# A helical minibinder on a response regulator domain

The surface covered by the binder ran from a patch of acidic side chains, past an exposed tyrosine and phenylalanine at the start of a helix, to neighbouring loops bearing a lysine, a proline and further aromatic rings. It belonged to a response regulatory domain-containing protein from Sphingomonadaceae. Every structure and outcome here was computed, by comparing predicted interfaces, and none was measured.

Target sequence: MSDALENKHVLIVEDEYFIASDLKKSLAAKGAHIVGPVGDLVGGLRLADSERVDAAILDVNLGGSNSYPLADRLAEREVPHIFVTGYDGWSMPEQYQHTPRISKPFCVTQVIKMIEDLFETGSP

Starting binder, 94 residues: SRLPELFARALEDLVRRLAAARERDPRLFRRLYVAIRRLFKEISKEGWRLKDSEDPRDRELFRRLGAVFLHYAARTFRNVMRFRPFMARRRAAQ

Predicted starting complex, target first:
Amino acid sequence: MSDALENKHVLIVEDEYFIASDLKKSLAAKGAHIVGPVGDLVGGLRLADSERVDAAILDVNLGGSNSYPLADRLAEREVPHIFVTGYDGWSMPEQYQHTPRISKPFCVTQVIKMIEDLFETGSP
Amino acid sequence: SRLPELFARALEDLVRRLAAARERDPRLFRRLYVAIRRLFKEISKEGWRLKDSEDPRDRELFRRLGAVFLHYAARTFRNVMRFRPFMARRRAAQ
């Protein structure tokens, strides 16, 4: 029913390749243009600076770094984003607790719905 | 290549043990989940290495590893969503 993702540019930063690939395929099937995916913070920051990004999906743990600097960069630009976390992602710093998040393992349709909600009018 | 079969055999054992531990042994469940996640990370390293290779053998290996990952990720998801002690951490935070 919703075409909220049609022609939206969605950045995926996720170090687990097959998760990133599955997200890419699913979002593209909804009409999104995928930026990335990339598996590290440096790559994510580079794409965020050089490409149009309408929303982002960020794994918190990028295998040696975290995605919080990228989240901060996107927030400064008012680019909405969601976090994907590991099993113990409940201990996120307080300043990130208002950002929508989902823990692994997750259902891809749940992530799609969360991203769609970012583009729909649904303000408090 | 036998790599996908080796991953599948290891994951089958771990996911079966994960399911058996879910209601009976929360500490073992958590350890098994961590072990499963480590194998998923190893599969992902192969995915990043192989994603752009034009070698037909690499393309087939890549496809098989992806199939193994998706199959066992779905079964792991089912078990984690039924694991009640994850909810206990939220109660302790109250």

The binder met this surface with its second and third helices. Each candidate was made from the best design so far, the incumbent, and was compared with it. All edits were to the binder.

## Helices 2 and 3, around the target's Y17 and F18

The first candidate carried F29H, in helix 2, where the phenylalanine had no steady contact with the target. The edit left the predicted hold on the target about as it was, and the starting design remained the incumbent. The histidine found no partner either, although the pose shifted and the binder's F83, F86 and R89 lost their packing on target Y87 and W90. Those contacts appeared to be dispensable.

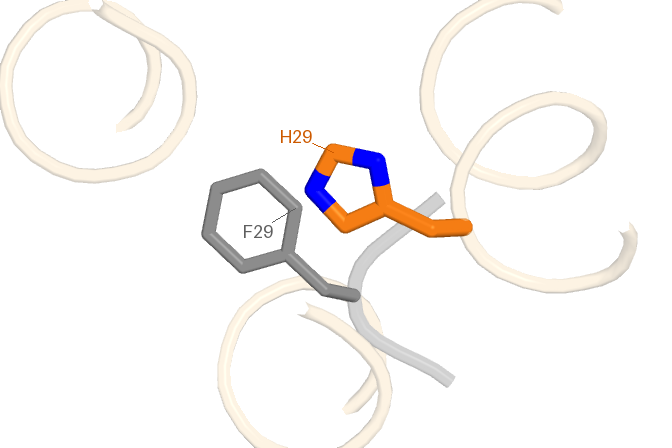
F29H, with no target residue near enough to draw; in the close-ups the old side chain is gray, the new one orange and target residues blue. Each close-up shows one of several predicted models, with close polar atoms joined by dashes; the text goes by what most predictions agree on, which may be fewer bonds.

S44V replaced a helix 2 serine that lay against target E16 and Y17 and hydrogen-bonded to the backbone of Y17. Predicted binding moved sharply downward, and the edit was dropped. The candidate could not be placed on the target with confidence. Valine has no hydroxyl and is branched close to the main chain, so it may have both removed the bond and crowded a close approach.

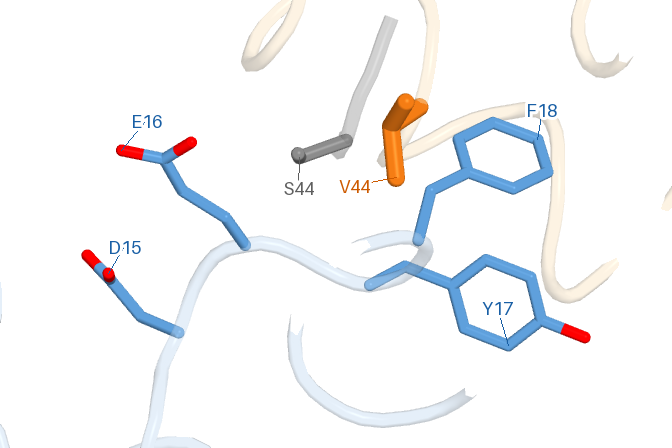
S44V beside target D15, E16, Y17 and F18.

L65M altered a helix 3 leucine that only grazed target F18. In the prediction it was a probable wash, and leucine stayed. The longer, more flexible methionine did rest on the F18 ring, but the added contact brought no evident benefit.

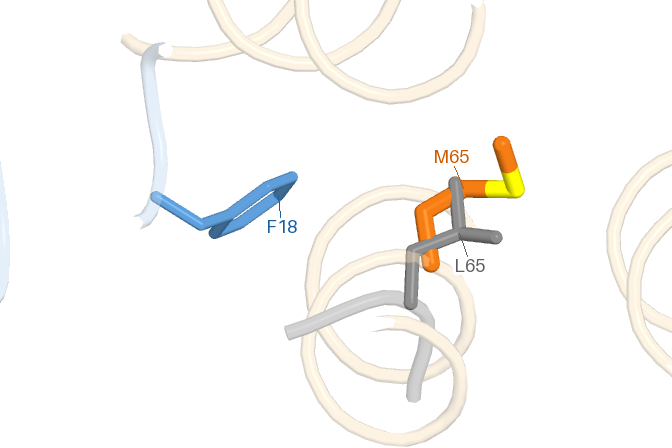
L65M beside target F18.

K51L changed a helix 2 lysine that lay against target Y17. Following this edit, predicted binding was reduced, and the lysine was retained. No reliable pose emerged, so any explanation was tentative. Lysine can lay its long chain along a ring while keeping its charge in water, which the shorter, branched leucine cannot do.

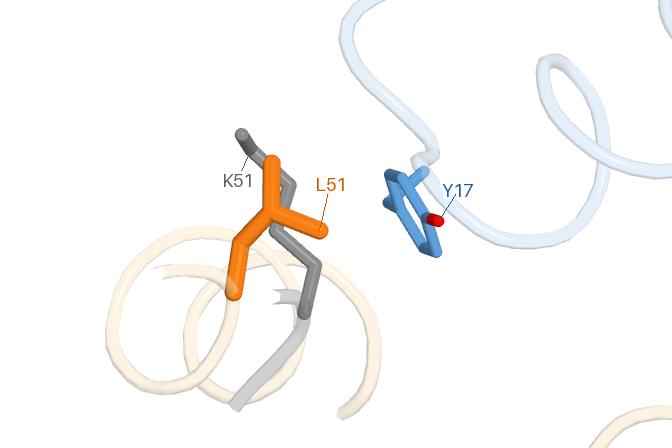
K51L beside target Y17.

## Along helix 3

P85A replaced a helix 3 proline that made no lasting contact with the target. The modelled hold became tighter, and this candidate became the incumbent. Alanine did not touch the target either, but the binder's W48 gained packing on target P37, and its R84 formed a hydrogen bond to target S103. Meanwhile, binder Y33, F86 and R89 lost contact with target P105, Y87 and W90, respectively. Proline lacks the amide hydrogen that a regular helix needs, so alanine probably acted indirectly, letting this stretch settle differently.

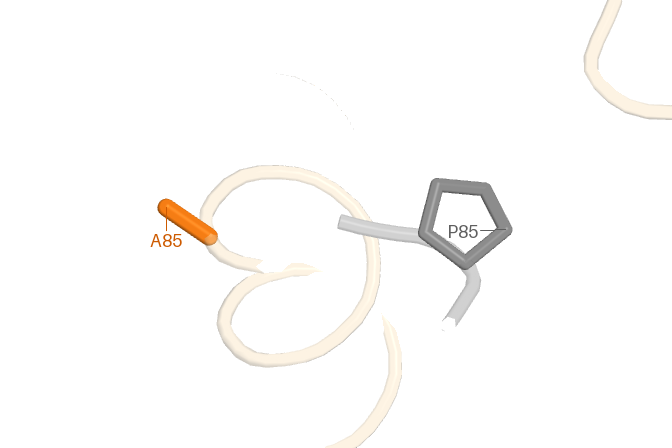
P85A, with the old binder laid onto the new pose and no target residue near enough to draw.

F69W enlarged a helix 3 ring that, in the incumbent, rested on target F18. The predicted direction of binding was upward, and the edit was carried forward with P85A. The tryptophan covered both F18 and I19 of the target. Binder Y33 regained target P105, while binder R84 lost its bond to target S103. The broader ring plausibly buried more of this hydrophobic patch.

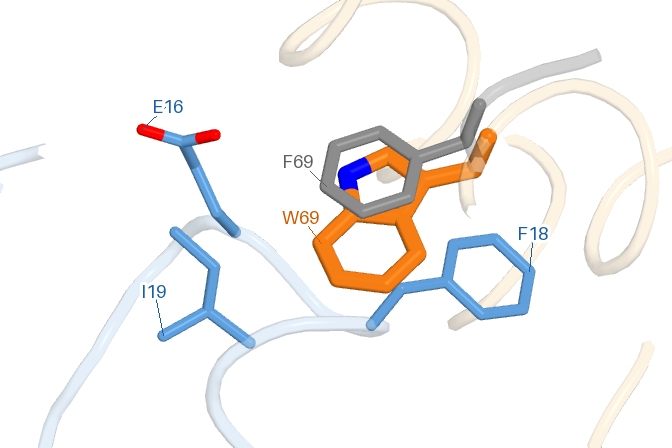
F69W among target E16, F18 and I19.

## The acidic patch and the aromatic contacts beside it

R37E and F40H came together in helix 2. The arginine had formed a salt bridge with target E16 while lying near the like charge of target K104, and the phenylalanine had only brushed E16. The pair was a probable impairment to modelled binding and was set aside. The histidine remained marginal, but the new glutamate put a negative charge beside E16. The binder's Y33 and R84 also lost hydrogen bonds to the backbone of target K104, and R84 lost a salt bridge to target D88. Charge reversal was a likely cause, though neither edit was tested alone.

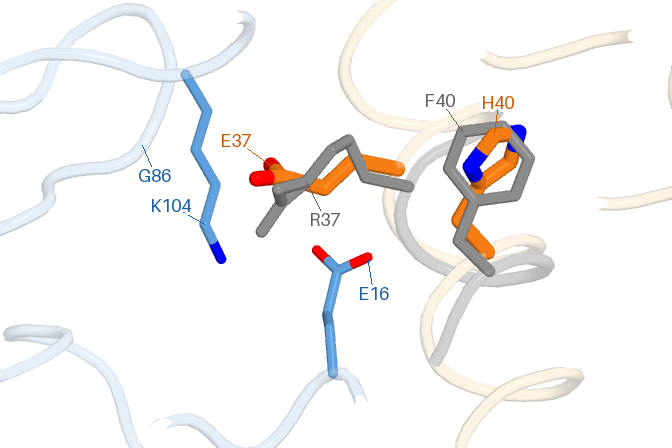
R37E and F40H near target E16, G86 and K104.

R37Y and F40S changed the same two residues, the arginine paired with target E16 and the phenylalanine at its fringe. Following these edits, predicted binding was reduced, and the incumbent stood. The tyrosine lay on target G86, the serine hydrogen-bonded to E16, and binder K41 gained a salt bridge to target D59. Both candidates at these positions had given up the arginine's ion pair, which suggested that it mattered, but both had also removed the phenylalanine.

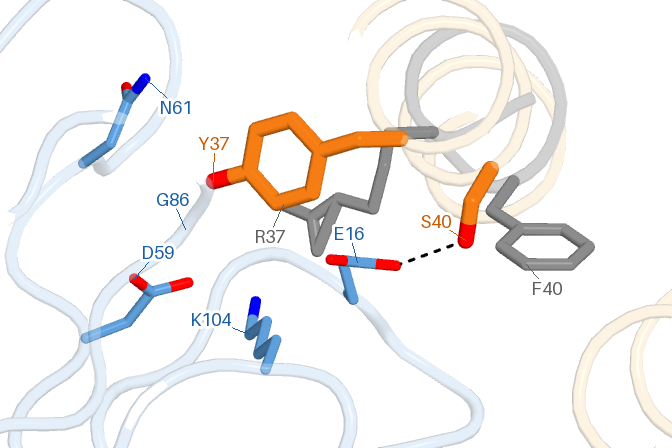
R37Y and F40S near target E16, D59, N61, G86 and K104.

W69Y and F77Y exchanged two rings of helix 3, the first lying on target F18 and I19 and the second on target P105, F106 and C107. Together they left the computed hold roughly unchanged, and neither was kept. The tyrosine at 69 touched only F18, and the one at 77 kept P105 and F106. Retaining an aromatic face on the main partner at each site may have been enough.

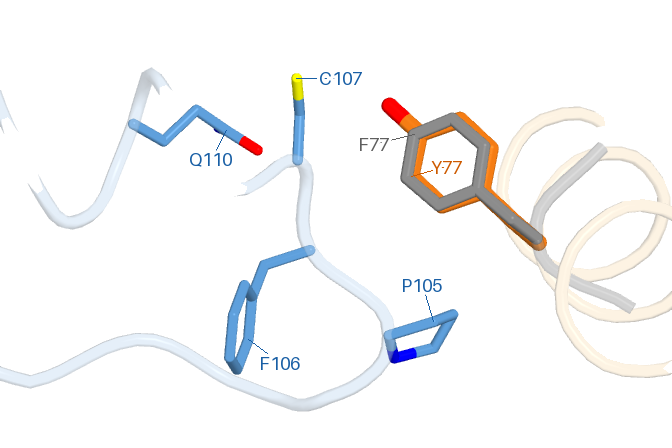
F77Y near target P105, F106, C107 and Q110.

R27E reversed a helix 2 charge that had no regular partner on the target, and the accompanying W69F shrank the ring covering target F18 and I19. Predicted binding went downward, so both were discarded. The glutamate stayed clear of the target, the phenylalanine still reached both hydrophobic residues, and binder R84 traded its salt bridge to target D88 for a bond to S103. The result agreed with the earlier preference for tryptophan over phenylalanine, probably a matter of buried area, although R27E could have contributed.

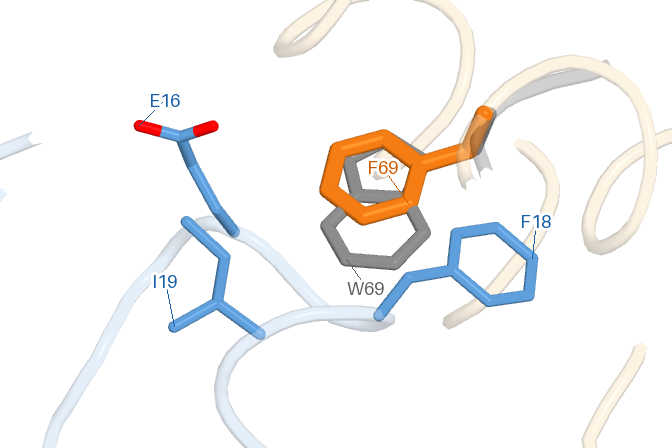
W69F among target E16, F18 and I19.

K41N shortened a helix 2 lysine that formed a salt bridge with target D15 and lay against E16. The prediction marked it a probable impairment, and the lysine stayed. Asparagine scarcely reached E16 and had no bridge to D15. Helix 3 gained packing on target Y87, but binder Y33 lost its backbone bond to target K104 and binder R84 its bridge to target D88. The side chain may have been too short to engage the acidic patch.

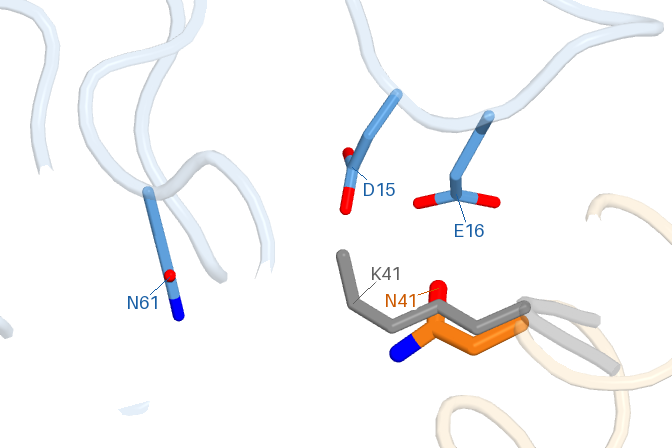
K41N beside target D15, E16 and N61.

## From the target's Y17 to its P105 loop

F29H returned, this time with G47L. Both lay in helix 2, where the phenylalanine had no steady target contact and the glycine only skimmed target Y17 and F18. Following the pair, predicted binding was enhanced, and both edits joined the incumbent. Leucine packed on the two rings, while histidine again had no partner. The binder's Y33, V34 and K41 gained packing on target K104, Y87 and D15, respectively, while its I43 and F62 lost F18 and its S44 lost packing on Y17.

Leucine probably filled a space that glycine had left open, and it is also the better helix former. F29H had been neutral on the starting design, which pointed toward G47L, but G47L was never tried alone.

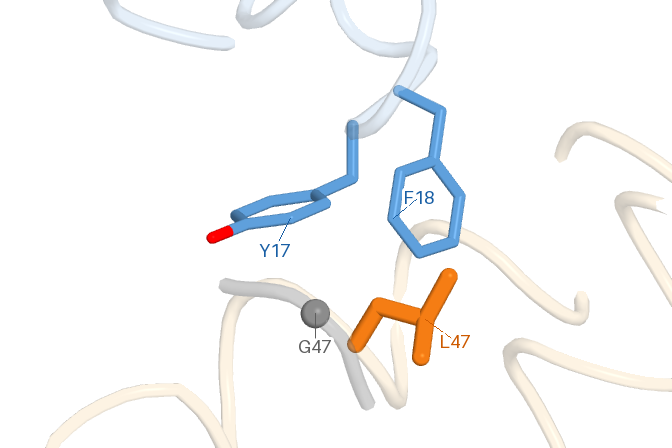
G47L beside target Y17 and F18.

R37K and S44R altered the arginine that bridged to target E16 and lay against K104, and the serine bonded to the backbone of target Y17. They left the predicted hold far looser and were not adopted. No trustworthy pose was obtained. Lysine preserved the charge at 37, whereas arginine was a drastic enlargement at 44. Together with S44V, this suggested little room there, although a share for R37K could not be excluded.

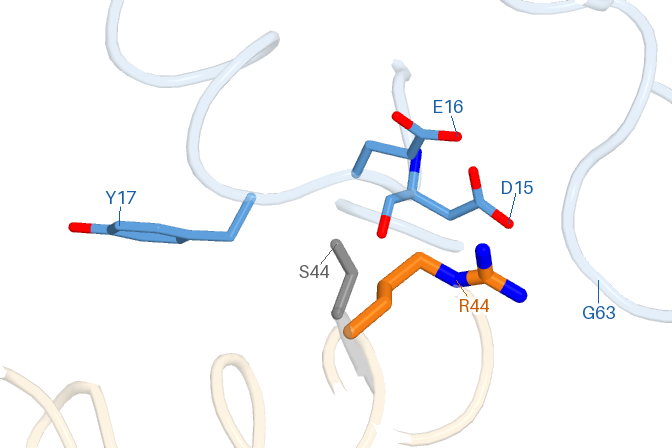
S44R near target D15, E16, Y17 and G63.

W48R and R84K changed one residue in each helix. The tryptophan had bonded to the backbone of target D15 and covered Y17, P37, V38 and G39. The arginine had bridged to target D88 and bonded to S103 and the backbone of P105. Predicted binding turned steeply downward, and the incumbent was unchanged. The new arginine at 48 kept the backbone bond but none of the packing, and the lysine at 84 kept only S103. A broad indole and a guanidinium group can each serve several partners at once, so either loss could have been costly.

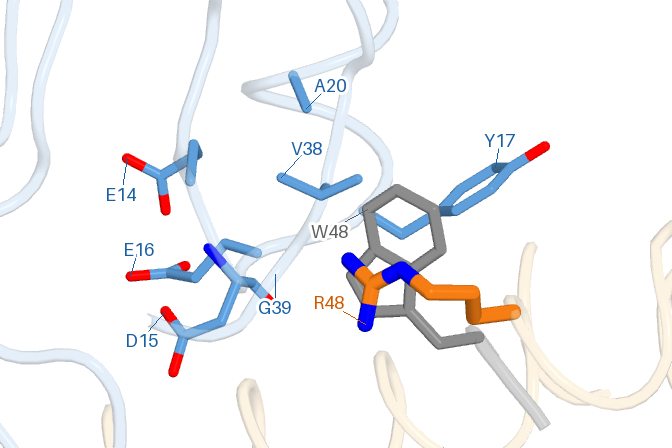
W48R among target E14, D15, E16, Y17, A20, V38 and G39.

F77W enlarged the helix 3 ring lying on target P105, F106 and C107. The model made it a probable wash, and phenylalanine was kept. Tryptophan contacted only P105. Since all three aromatic residues tried here had retained the proline, stacking on it seemed to be this position's main job.

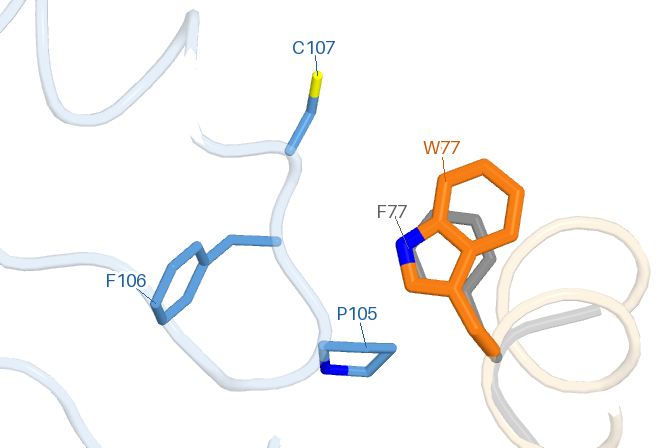
F77W beside target P105, F106 and C107.

M81E and R84S changed a helix 3 methionine resting on target P105 and the arginine linked to target D88, S103 and P105. Following these edits, modelled binding was greatly reduced, and both were left behind. Glutamate hardly touched the proline, serine had no steady partner, and binder F77 lost target F106. A charge is a poor substitute for nonpolar packing, and serine was presumably too short for the arginine's partners. Both candidates that replaced R84 had suffered heavily, but each carried a second edit.

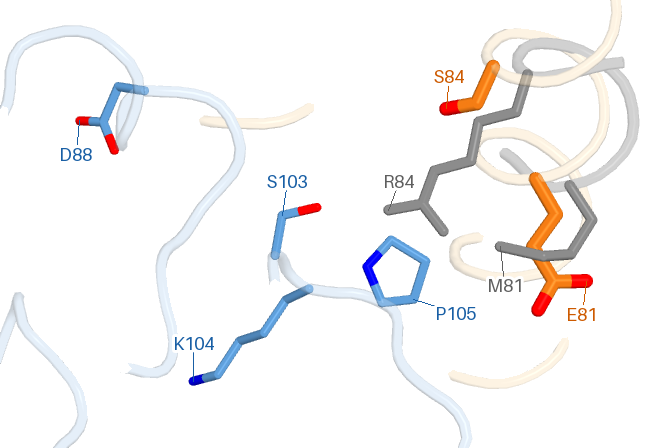
M81E and R84S near target D88, S103, K104 and P105.

## The target's paired rings and neighbouring acids

L47N and L70H put polar residues in place of two leucines, one in helix 2 on target Y17 and F18 and one in helix 3 on F18. The expected hold stayed about as it was, and the leucines remained. Both new side chains kept those contacts, and the binder's S44 and F62 regained packing on Y17 and F18, respectively. Amide and imidazole groups can lie against rings, so occupying the space may have mattered more than being strongly hydrophobic.

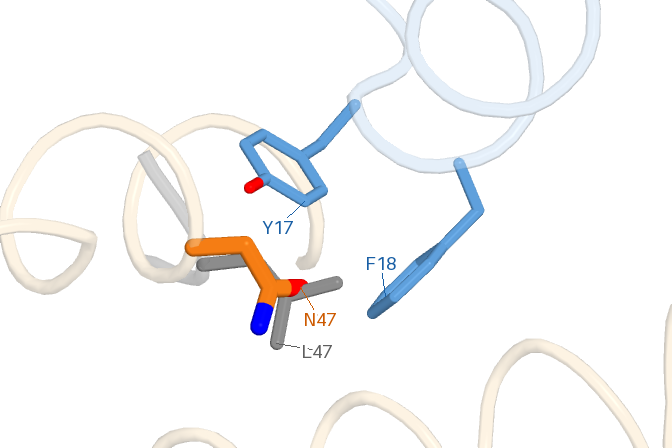
L47N beside target Y17 and F18.

K41E reversed the charge of a lysine that by now bridged to target D15 and D59, bonded to the backbone of N61, packed on E16 and lay near the like charge of K104. Predicted binding moved in neither direction to any clear degree, and lysine was retained. The glutamate sat close to the negative charges of D15 and E16, yet still packed on E16 and hydrogen-bonded to N61. Relief of the repulsion from K104 may have offset the lost bridges. Beside K41N, made on an earlier incumbent, the result hinted that reach counted for more than charge here.

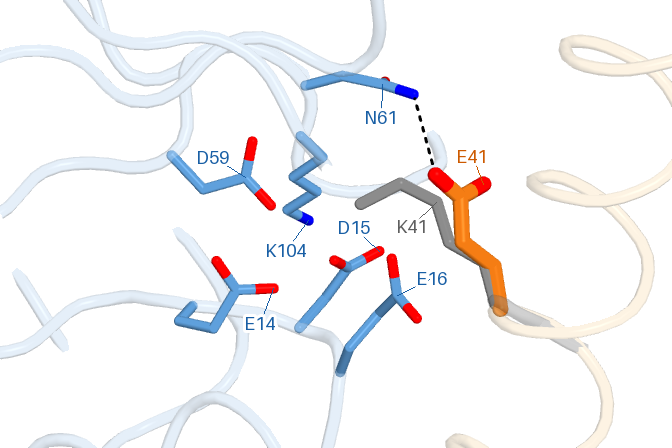
K41E among target E14, D15, E16, D59, N61 and K104.

L47P replaced the helix 2 leucine lying on target Y17 and F18. It was a probable impairment, and a large one, to predicted binding, so leucine stayed. Proline still touched both rings, but farther along the helix the binder's R30 lost target Y87, and its Y33 lost both packing and a backbone bond at target K104. Because asparagine had been tolerated here, distortion of the helix was the likelier cause.

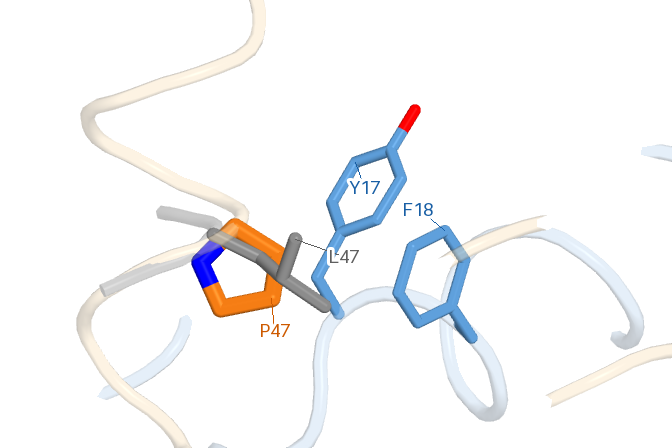
L47P beside target Y17 and F18.

## The whole interface

The best design overall carried F29H, G47L, F69W and P85A. Its predicted binding was far better than that of the starting design, and its interface was modelled with confidence.

Final binder: SRLPELFARALEDLVRRLAAARERDPRLHRRLYVAIRRLFKEISKELWRLKDSEDPRDRELFRRLGAVWLHYAARTFRNVMRFRAFMARRRAAQ

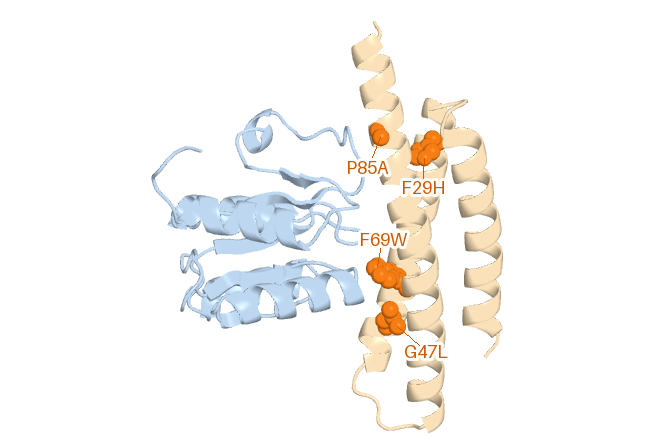
The final complex, with the target pale blue, the binder pale orange and the side chains that differ from the start as orange spheres.

On the target's Y17, F18 and I19, the predictions favored generous cover: tryptophan over phenylalanine at binder position 69, a helix-compatible side chain such as leucine at 47, and the long lysine at 51. Binder W48 extended that cover to target P37 through G39, and the small serine at 44 supplied a hydrogen bond to the Y17 backbone.

At the target's acidic patch, they favored arginine at binder position 37 and a long polar side chain at 41, where positive charge did not appear essential. Around target K104 and P105, the favored design had tyrosine at binder position 33, an aromatic ring at 77, nonpolar methionine at 81, and arginine at 84 reaching target D88 and S103. The evidence for 37, 48, 81 and 84 came only from paired edits, and 33 was never varied.

The predictions weighed against branching or bulk at binder position 44, leucine at 51, asparagine at 41, and edits that stripped W48 or R84 of their several partners. They also disfavored proline in the binding helices, both at 47, where it touched the target, and at 85, where it did not.